The target was a TerB family tellurite resistance protein from Dactylosporangium, possibly a single domain of it, and the binder was a 70-residue minibinder with four helices.

Target sequence: MGEGEHEFEPRSRVGTVFVALLSGDEKAAGAAAEQPPEEHDGEVLAAAIRLAVRSLFDEDTPPEAVAEFVAAMRRDVEVNPAVAEALVRTQLGEEGLLADFGPQDVSDATWSMLGYLCEHRIGREDSLELVELAEREALPAV

Starting binder: PPSPDEEAREALRRILRDPGFQEELREAFGEQAEEIARAVVASAAKGRGAYDGLTPAQIRLVMRIRRRNR

The site was broad and mostly helical. It combined nonpolar target residues such as Leu21, Leu45, Trp111 and Leu133 with many acidic ones, including Glu26, Asp76, Asp108, Glu119 and Asp126, and basic ones such as Arg13, Arg50 and Arg54. All structures and outcomes here were computed, not measured, with changes in binding reflecting how a structure prediction model rated each variant's interface.

## Mutant 1

Ala33→Gln/Glu35→Phe, in the binder's third helix, gave a large predicted loss against the starting design. Gln33 lay against target Pro103 and Gln104, as alanine had. Glu35 had hydrogen-bonded to the backbone of target Gly42, whereas Phe35 could only rest against Gly42 and Glu43. Trading that bond for a ring beside an acidic residue may have been costly, although Gln33 could also have contributed.

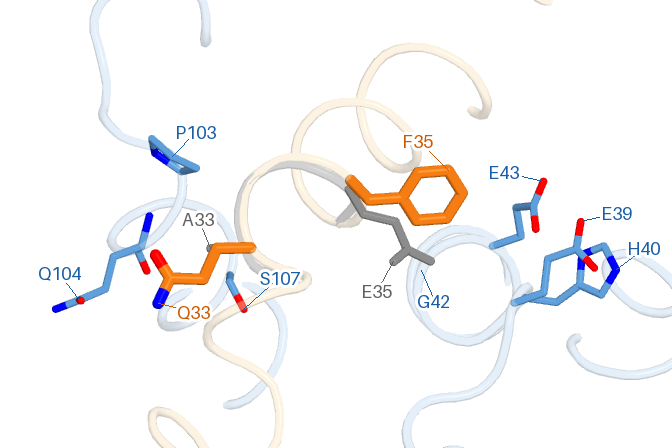
Ala33→Gln/Glu35→Phe near target Gly42, Glu43, Pro103 and Gln104, with old side chains gray, new ones orange and target residues blue. Dashes in these pictures mark polar contacts in a single prediction; the discussion ignores those that don't recur across predictions.

## Mutant 2

With Arg17→His/Glu35→Leu, predicted binding was weaker than for the start. In the first helix, Arg17 had formed a salt bridge with target Asp76. Histidine, shorter and mostly uncharged, bonded to that residue's backbone instead. Leu35 made no lasting contact, and binder Ala8 left target Ser23. Either the lost charge pair or the lost bond to target Gly42 could account for the decline.

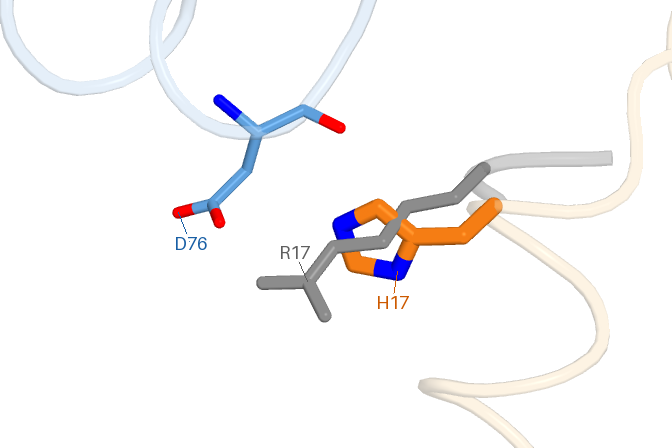
Arg17→His beside target Asp76.

## Mutant 3

Arg17→Val/Arg26→Glu/Val40→Ser/Gly49→Ala scored far below the starting design. The model could not place this binder reliably, so its new contacts were unknown. The substitutions removed the arginines paired with target Asp76 and Asp108, putting an acid in place of the latter's partner. They also made the side chain on target Ala46 polar and replaced a flexible loop glycine. Poorer charge matching was one plausible cause.

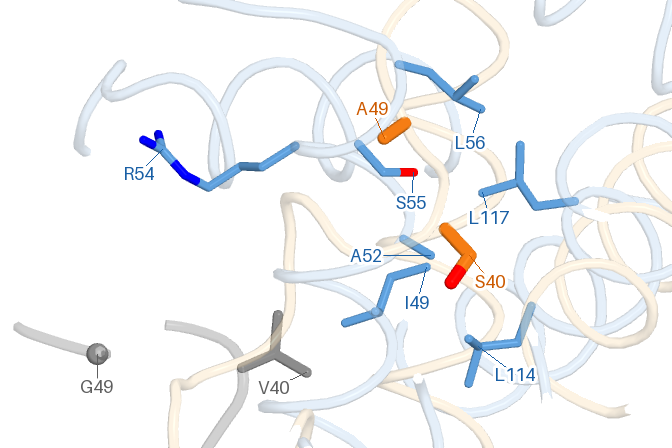
Val40→Ser/Gly49→Ala near target Ile49, Arg54 and Ser55, with the mutant laid onto the earlier design's pose.

## Mutant 4

Glu24→Val/Phe29→Tyr/Ile36→Lys/Arg66→Gln was computed to be strongly unfavorable, and no dependable pose emerged. Binder Phe29 had sat against target Arg13, Val14 and Trp111, and Ile36 against target Leu45 and Ser107. A hydroxyl and a charge may have suited these largely nonpolar spots poorly. Gln66 also lacked the charge that had paired with target Glu129 and Glu132. Removing Glu24 from beside the like-charged target Glu34 did not rescue the combination.

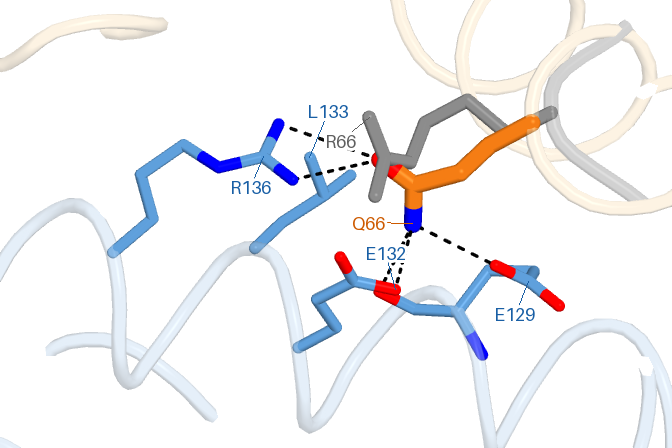
Arg66→Gln near target Glu129, Glu132, Leu133 and Arg136.

## Mutant 5

Predicted binding was sharply reduced by Ala37→Leu/Arg70→Glu. The binder adopted a different pose, in which neither new residue held a contact. Ala37 had fitted against target Pro103 and Val106, where leucine may have been too large. The terminal Arg70 had formed salt bridges with target Glu129 and Glu132, which glutamate would be expected to repel.

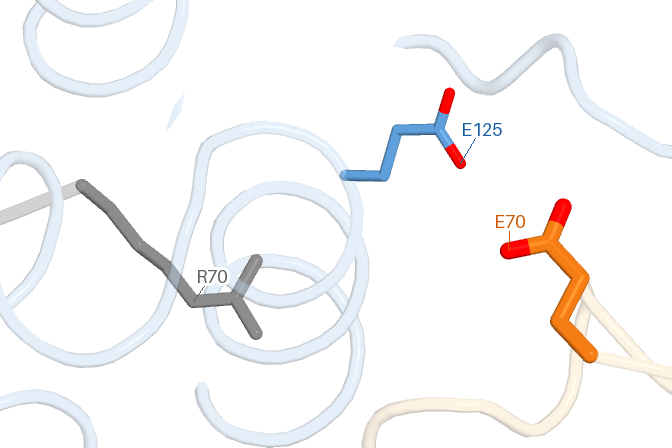
Arg70→Glu near target Glu125, with the old binder laid onto the new pose.

## Mutant 6

Ala11→Ile/Asp18→Val/Glu34→Leu/Ala39→Met also scored far below the start, and its placement was uncertain. The binder's alanines had lain against target Gly24 and Gly42, close to the backbone. Asp18 had been near target Glu26, and binder Glu34 had touched target Pro103. Crowding was possible, but without a trustworthy structure the loss could not be traced to any one substitution.

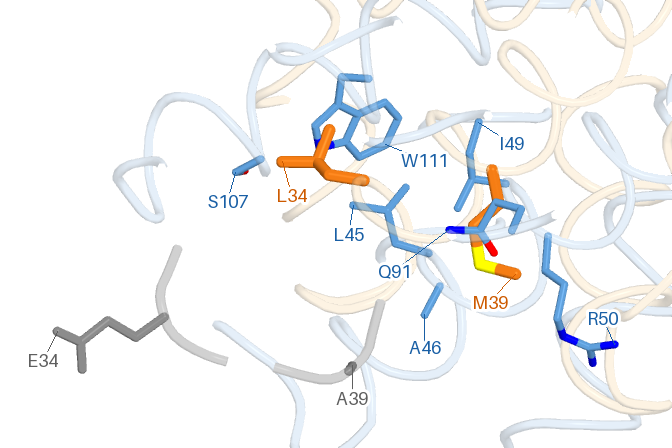
Ala39→Met/Glu34→Leu near target Leu45, Ala46 and Ser107, with the mutant laid onto the earlier design's pose.

## Mutant 7

Leu12→Asp/Phe29→Asp/Val41→Phe/Arg66→Lys produced a large predicted loss, with no credible pose. Aspartates replaced the nonpolar side chains that had covered target Leu21 and Trp111. Burying a charge is expensive, and Leu12 had also adjoined the acidic target Glu119, so these were the likeliest culprits. Phe41 added bulk where valine had met target Leu98, while Lys66 kept its position's positive charge.

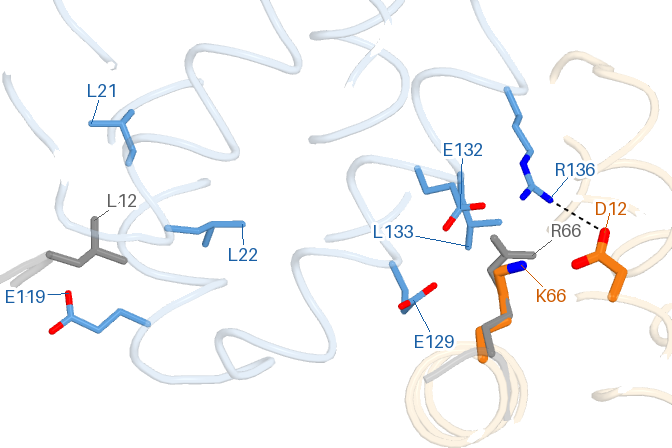
Arg66→Lys/Leu12→Asp with target Leu21, Glu119, Glu129 and Glu132.

## Mutant 8

Asp18→Ile/Glu24→Ala gave a predicted gain and became the running best. Asp18, in the first loop, and Glu24, in the second helix, had sat near target Glu26 and Glu34 respectively. Ile18 only grazed Glu26, and Ala24 had no stable partner. Less repulsion may have helped, but the pose also shifted. Binder Gln22 gained hydrogen bonds to target Glu78 and Ser112, and the backbone of binder Gly47 bonded to target Arg54, while binder Tyr51 left target Leu133.

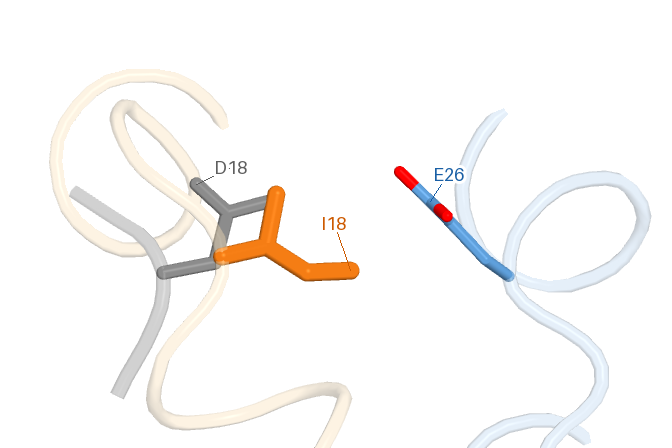
Asp18→Ile beside target Glu26.

## Mutant 9

Ile18→Lys/Gln32→Val/Lys46→Gln/Ile65→Lys scored far below the running best. Lys18 formed a salt bridge with target Glu26, but the pose moved and much else was lost. In the second loop, Gln32 had hydrogen-bonded to target Arg13, Asp41 and the Glu38 backbone, whereas valine only touched target Pro37. Gln46 lost lysine's salt bridge to target Glu137, and Lys65 lost isoleucine's packing on target Ser55, Ile122 and Asp126. Together these losses probably outweighed the new charge pair.

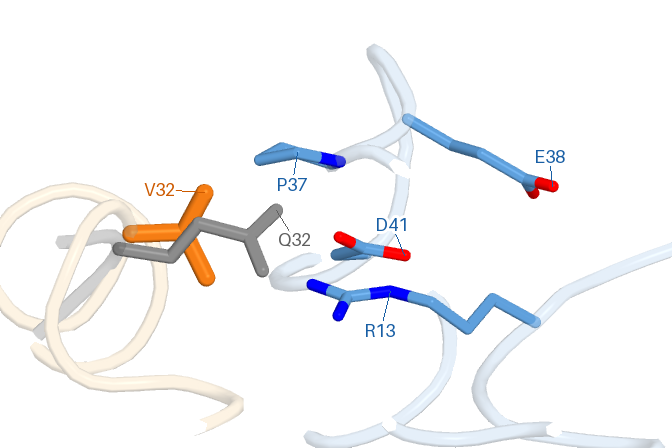
Gln32→Val near target Arg13, Pro37, Glu38 and Asp41.

## Mutant 10

Predicted binding was much weaker with Arg17→Lys/Gly30→Tyr/Glu31→Asp/Glu34→Ile. Although still positive, Lys17 did not maintain arginine's salt bridge to target Asp76. The pose shifted, and binder Leu12 and Arg13 lost target Leu21 and Glu119 respectively. Tyr30 and Asp31 made little or no contact, like their predecessors, and Ile34 stayed on target Pro103. A loosened first helix may explain the result, though replacing Gly30 could also have strained the nearby turn.

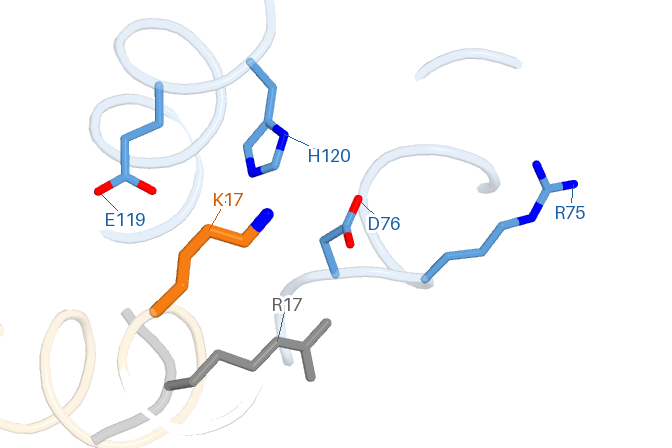
Arg17→Lys near target Arg75, Asp76, Glu119 and His120.

## Mutant 11

Ala24→Leu/Val41→Ile/Ser43→Asn/Ala57→Glu improved predicted binding, and all four substitutions were carried forward. In the third helix, Asn43 kept serine's backbone bond to target Arg50 and added side-chain hydrogen bonds to Arg50 and target Glu137. An amide suits such a pair because it can both accept and donate. In the fourth helix, Glu57 stayed on target Leu133 and added a salt bridge to target Arg136.

Ile41 met target Leu98 as valine had, and Leu24 brushed target Gly30 and Ala33. The new polar contacts were the likeliest source of the gain, which came even though binder Arg13 lost its salt bridge to target Glu119.

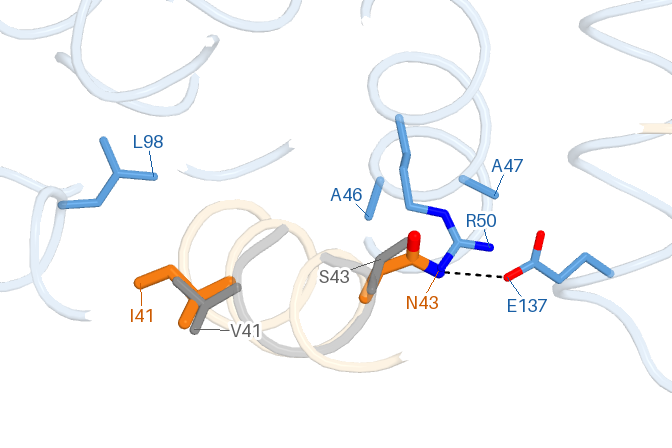
Ser43→Asn/Val41→Ile with target Ala46, Arg50, Leu98 and Glu137.

## Mutant 12

Ala39→Leu/Ile41→Ser left predicted binding essentially unchanged and was not kept. Leu39 extended alanine's contact with target Gly42 to Glu43, while Ser41 gave up most of the packing on target Leu98. Either both positions were tolerant or the effects cancelled. Position 39 evidently had room for more than alanine.

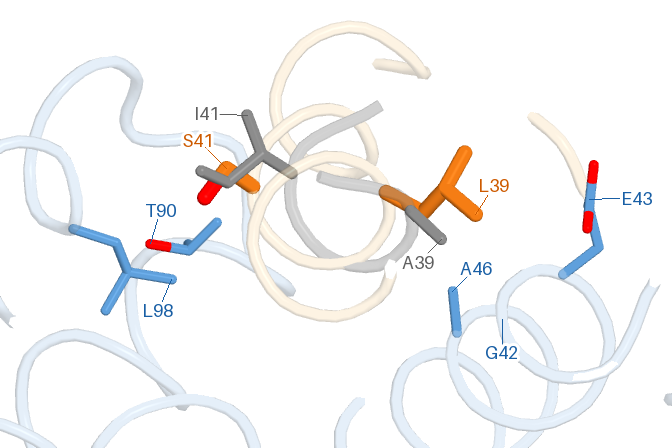
Ala39→Leu/Ile41→Ser near target Gly42, Glu43, Thr90 and Leu98.

## Mutant 13

Leu16→Val/Arg66→Asn scored about level with the running best, which stayed in place. Leu16 had packed against target Asp76, Val77, Tyr116 and Glu119, but the shorter valine only skimmed that area. Arg66, by now paired with target Asp58, gave way to an asparagine bonded to the backbone of target Ser55. The thinner contacts did not explain the level result, though binder Val62 and Asp52 gained contacts with target Ser55 and Arg50 that may have compensated.

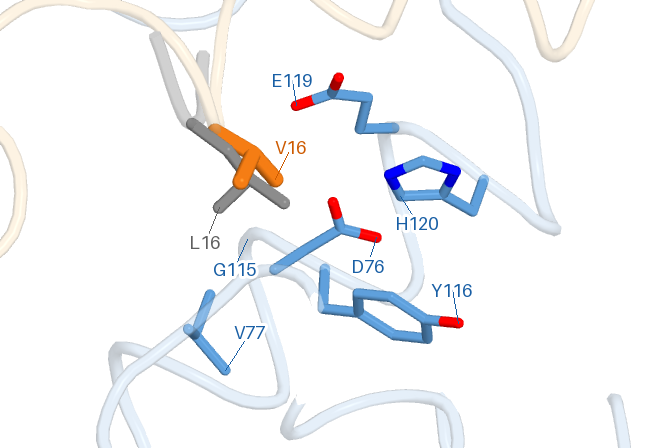
Leu16→Val near target Asp76, Val77, Tyr116 and Glu119.

## Mutant 14

Ile18→Asp/Gly20→Ala/Gly47→Ser/Pro56→Glu was computed to be favorable and became the running best. Gly47 had bonded to target Arg54 through its backbone, whereas Ser47 lay against Arg54 and hydrogen-bonded to target Arg50. Binder Arg9 also gained a salt bridge with target Glu119. Ala20 and Glu56 had no persistent contacts, so any benefit from them was probably indirect, perhaps through steadier helices.

Asp18 brought back the like charge near target Glu26. That repulsion was therefore tolerable, and its removal may not have been what helped mutant 8.

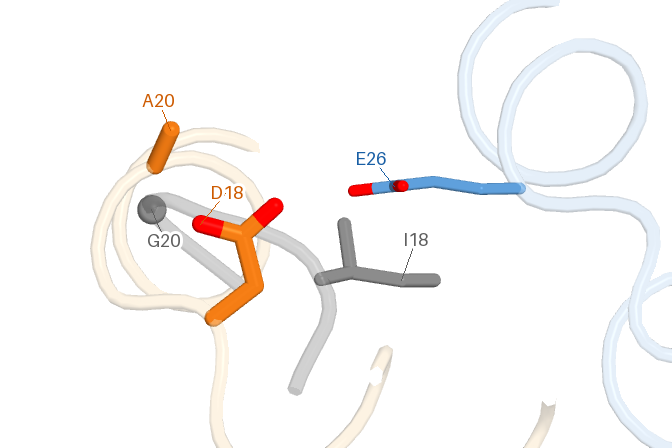
Ile18→Asp/Gly20→Ala near target Glu26, with the old binder laid onto the new pose.

## Mutant 15

Predicted binding was reduced by Asp5→Thr/Gln32→Glu/Ala39→Thr/Arg66→Pro. Glu32 formed a salt bridge with target Arg13, but it lost glutamine's hydrogen bonds and put a negative charge beside target Asp41. Pro66 lost arginine's bonds to target Arg54, Phe57 and Asp58. Since asparagine had been tolerated there, proline's disruption of the helix was the more likely problem at that position. Thr39 spread onto target Glu43 and Ala46, while binder Glu35 lost target Gly42. Position 5 made little or no contact in either form.

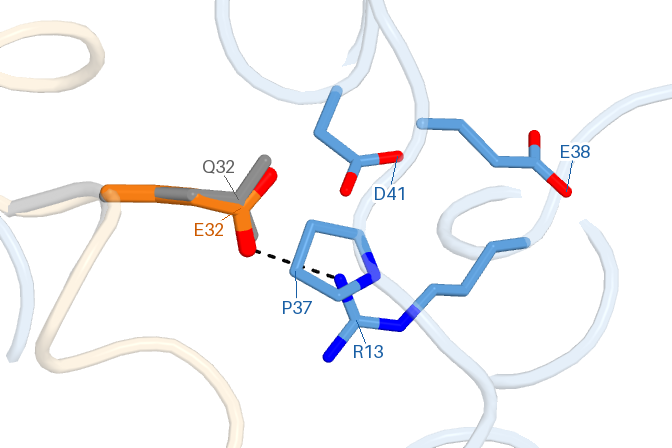
Gln32→Glu near target Arg13, Pro37, Glu38 and Asp41.

## Mutant 16

Ala33→Val/Val40→Ile made no clear difference to predicted binding and was not adopted. Both residues kept their old contacts, with Val33 also reaching target Ser107 and Ile40 reaching target Thr110. Binder Glu35 lost its hydrogen bond to target Gly42, which may have offset the extra packing but showed that the bond was not indispensable.

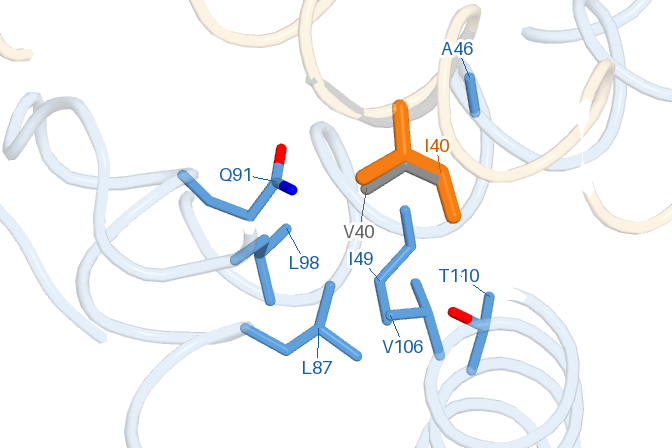
Val40→Ile near target Ala46, Ile49, Leu87 and Thr110.

## The resulting design and the target's preferences

Mutant 14 was the best overall, with a confidently modelled interface and predicted binding far stronger than the start. Its net changes were Gly20→Ala/Glu24→Leu/Val41→Ile/Ser43→Asn/Gly47→Ser/Pro56→Glu/Ala57→Glu.

Final binder: PPSPDEEAREALRRILRDPAFQELLREAFGEQAEEIARAVIANAAKSRGAYDGLTEEQIRLVMRIRRRNR

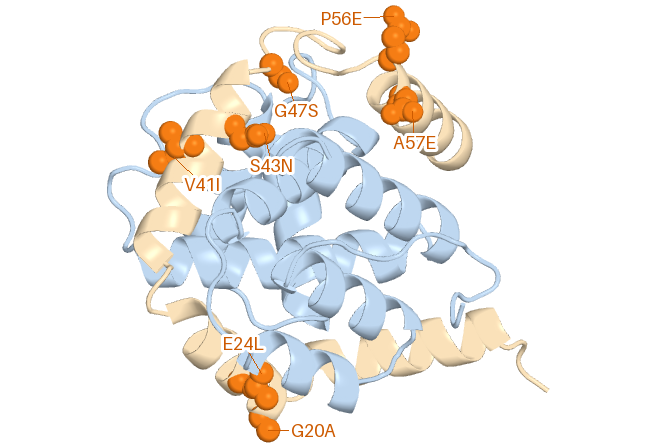
The final complex, with the target pale blue, the binder pale orange and side chains that differ from the start shown as orange spheres.

No substitution was tested alone, so preferences at single positions remained inferences. The predictions favored nonpolar binder residues across the middle of the site: Leu12 and Phe21 on target Leu21, Leu25 and Phe29 on target Trp111, Ile36 on target Leu45, and a small Ala37 against target Pro103 and Val106. Leu61 and Ile65 supplied packing from the fourth helix.

Around these, the predictions favored arginines at binder positions 9, 17 and 26, facing target Glu119, Asp76 and Asp108, and Glu57 facing target Arg136. Neutral hydrogen-bonding side chains suited the places where opposite charges met, with Gln32 between target Arg13 and Asp41, and Asn43 joining target Arg50 and Glu137. Nearby, Ser47 also bonded to Arg50.

Some changes in size were tolerated at binder positions 16, 33, 39, 40 and 41, without a predicted gain. The changes to avoid were those seen in mutants with weaker predicted binding: charges at 12, 29, 36 or 65, replacement of Arg17 or Gln32, charge reversal at 26 or 70, bulk at 37, large nonpolar residues at 35, and proline at 66.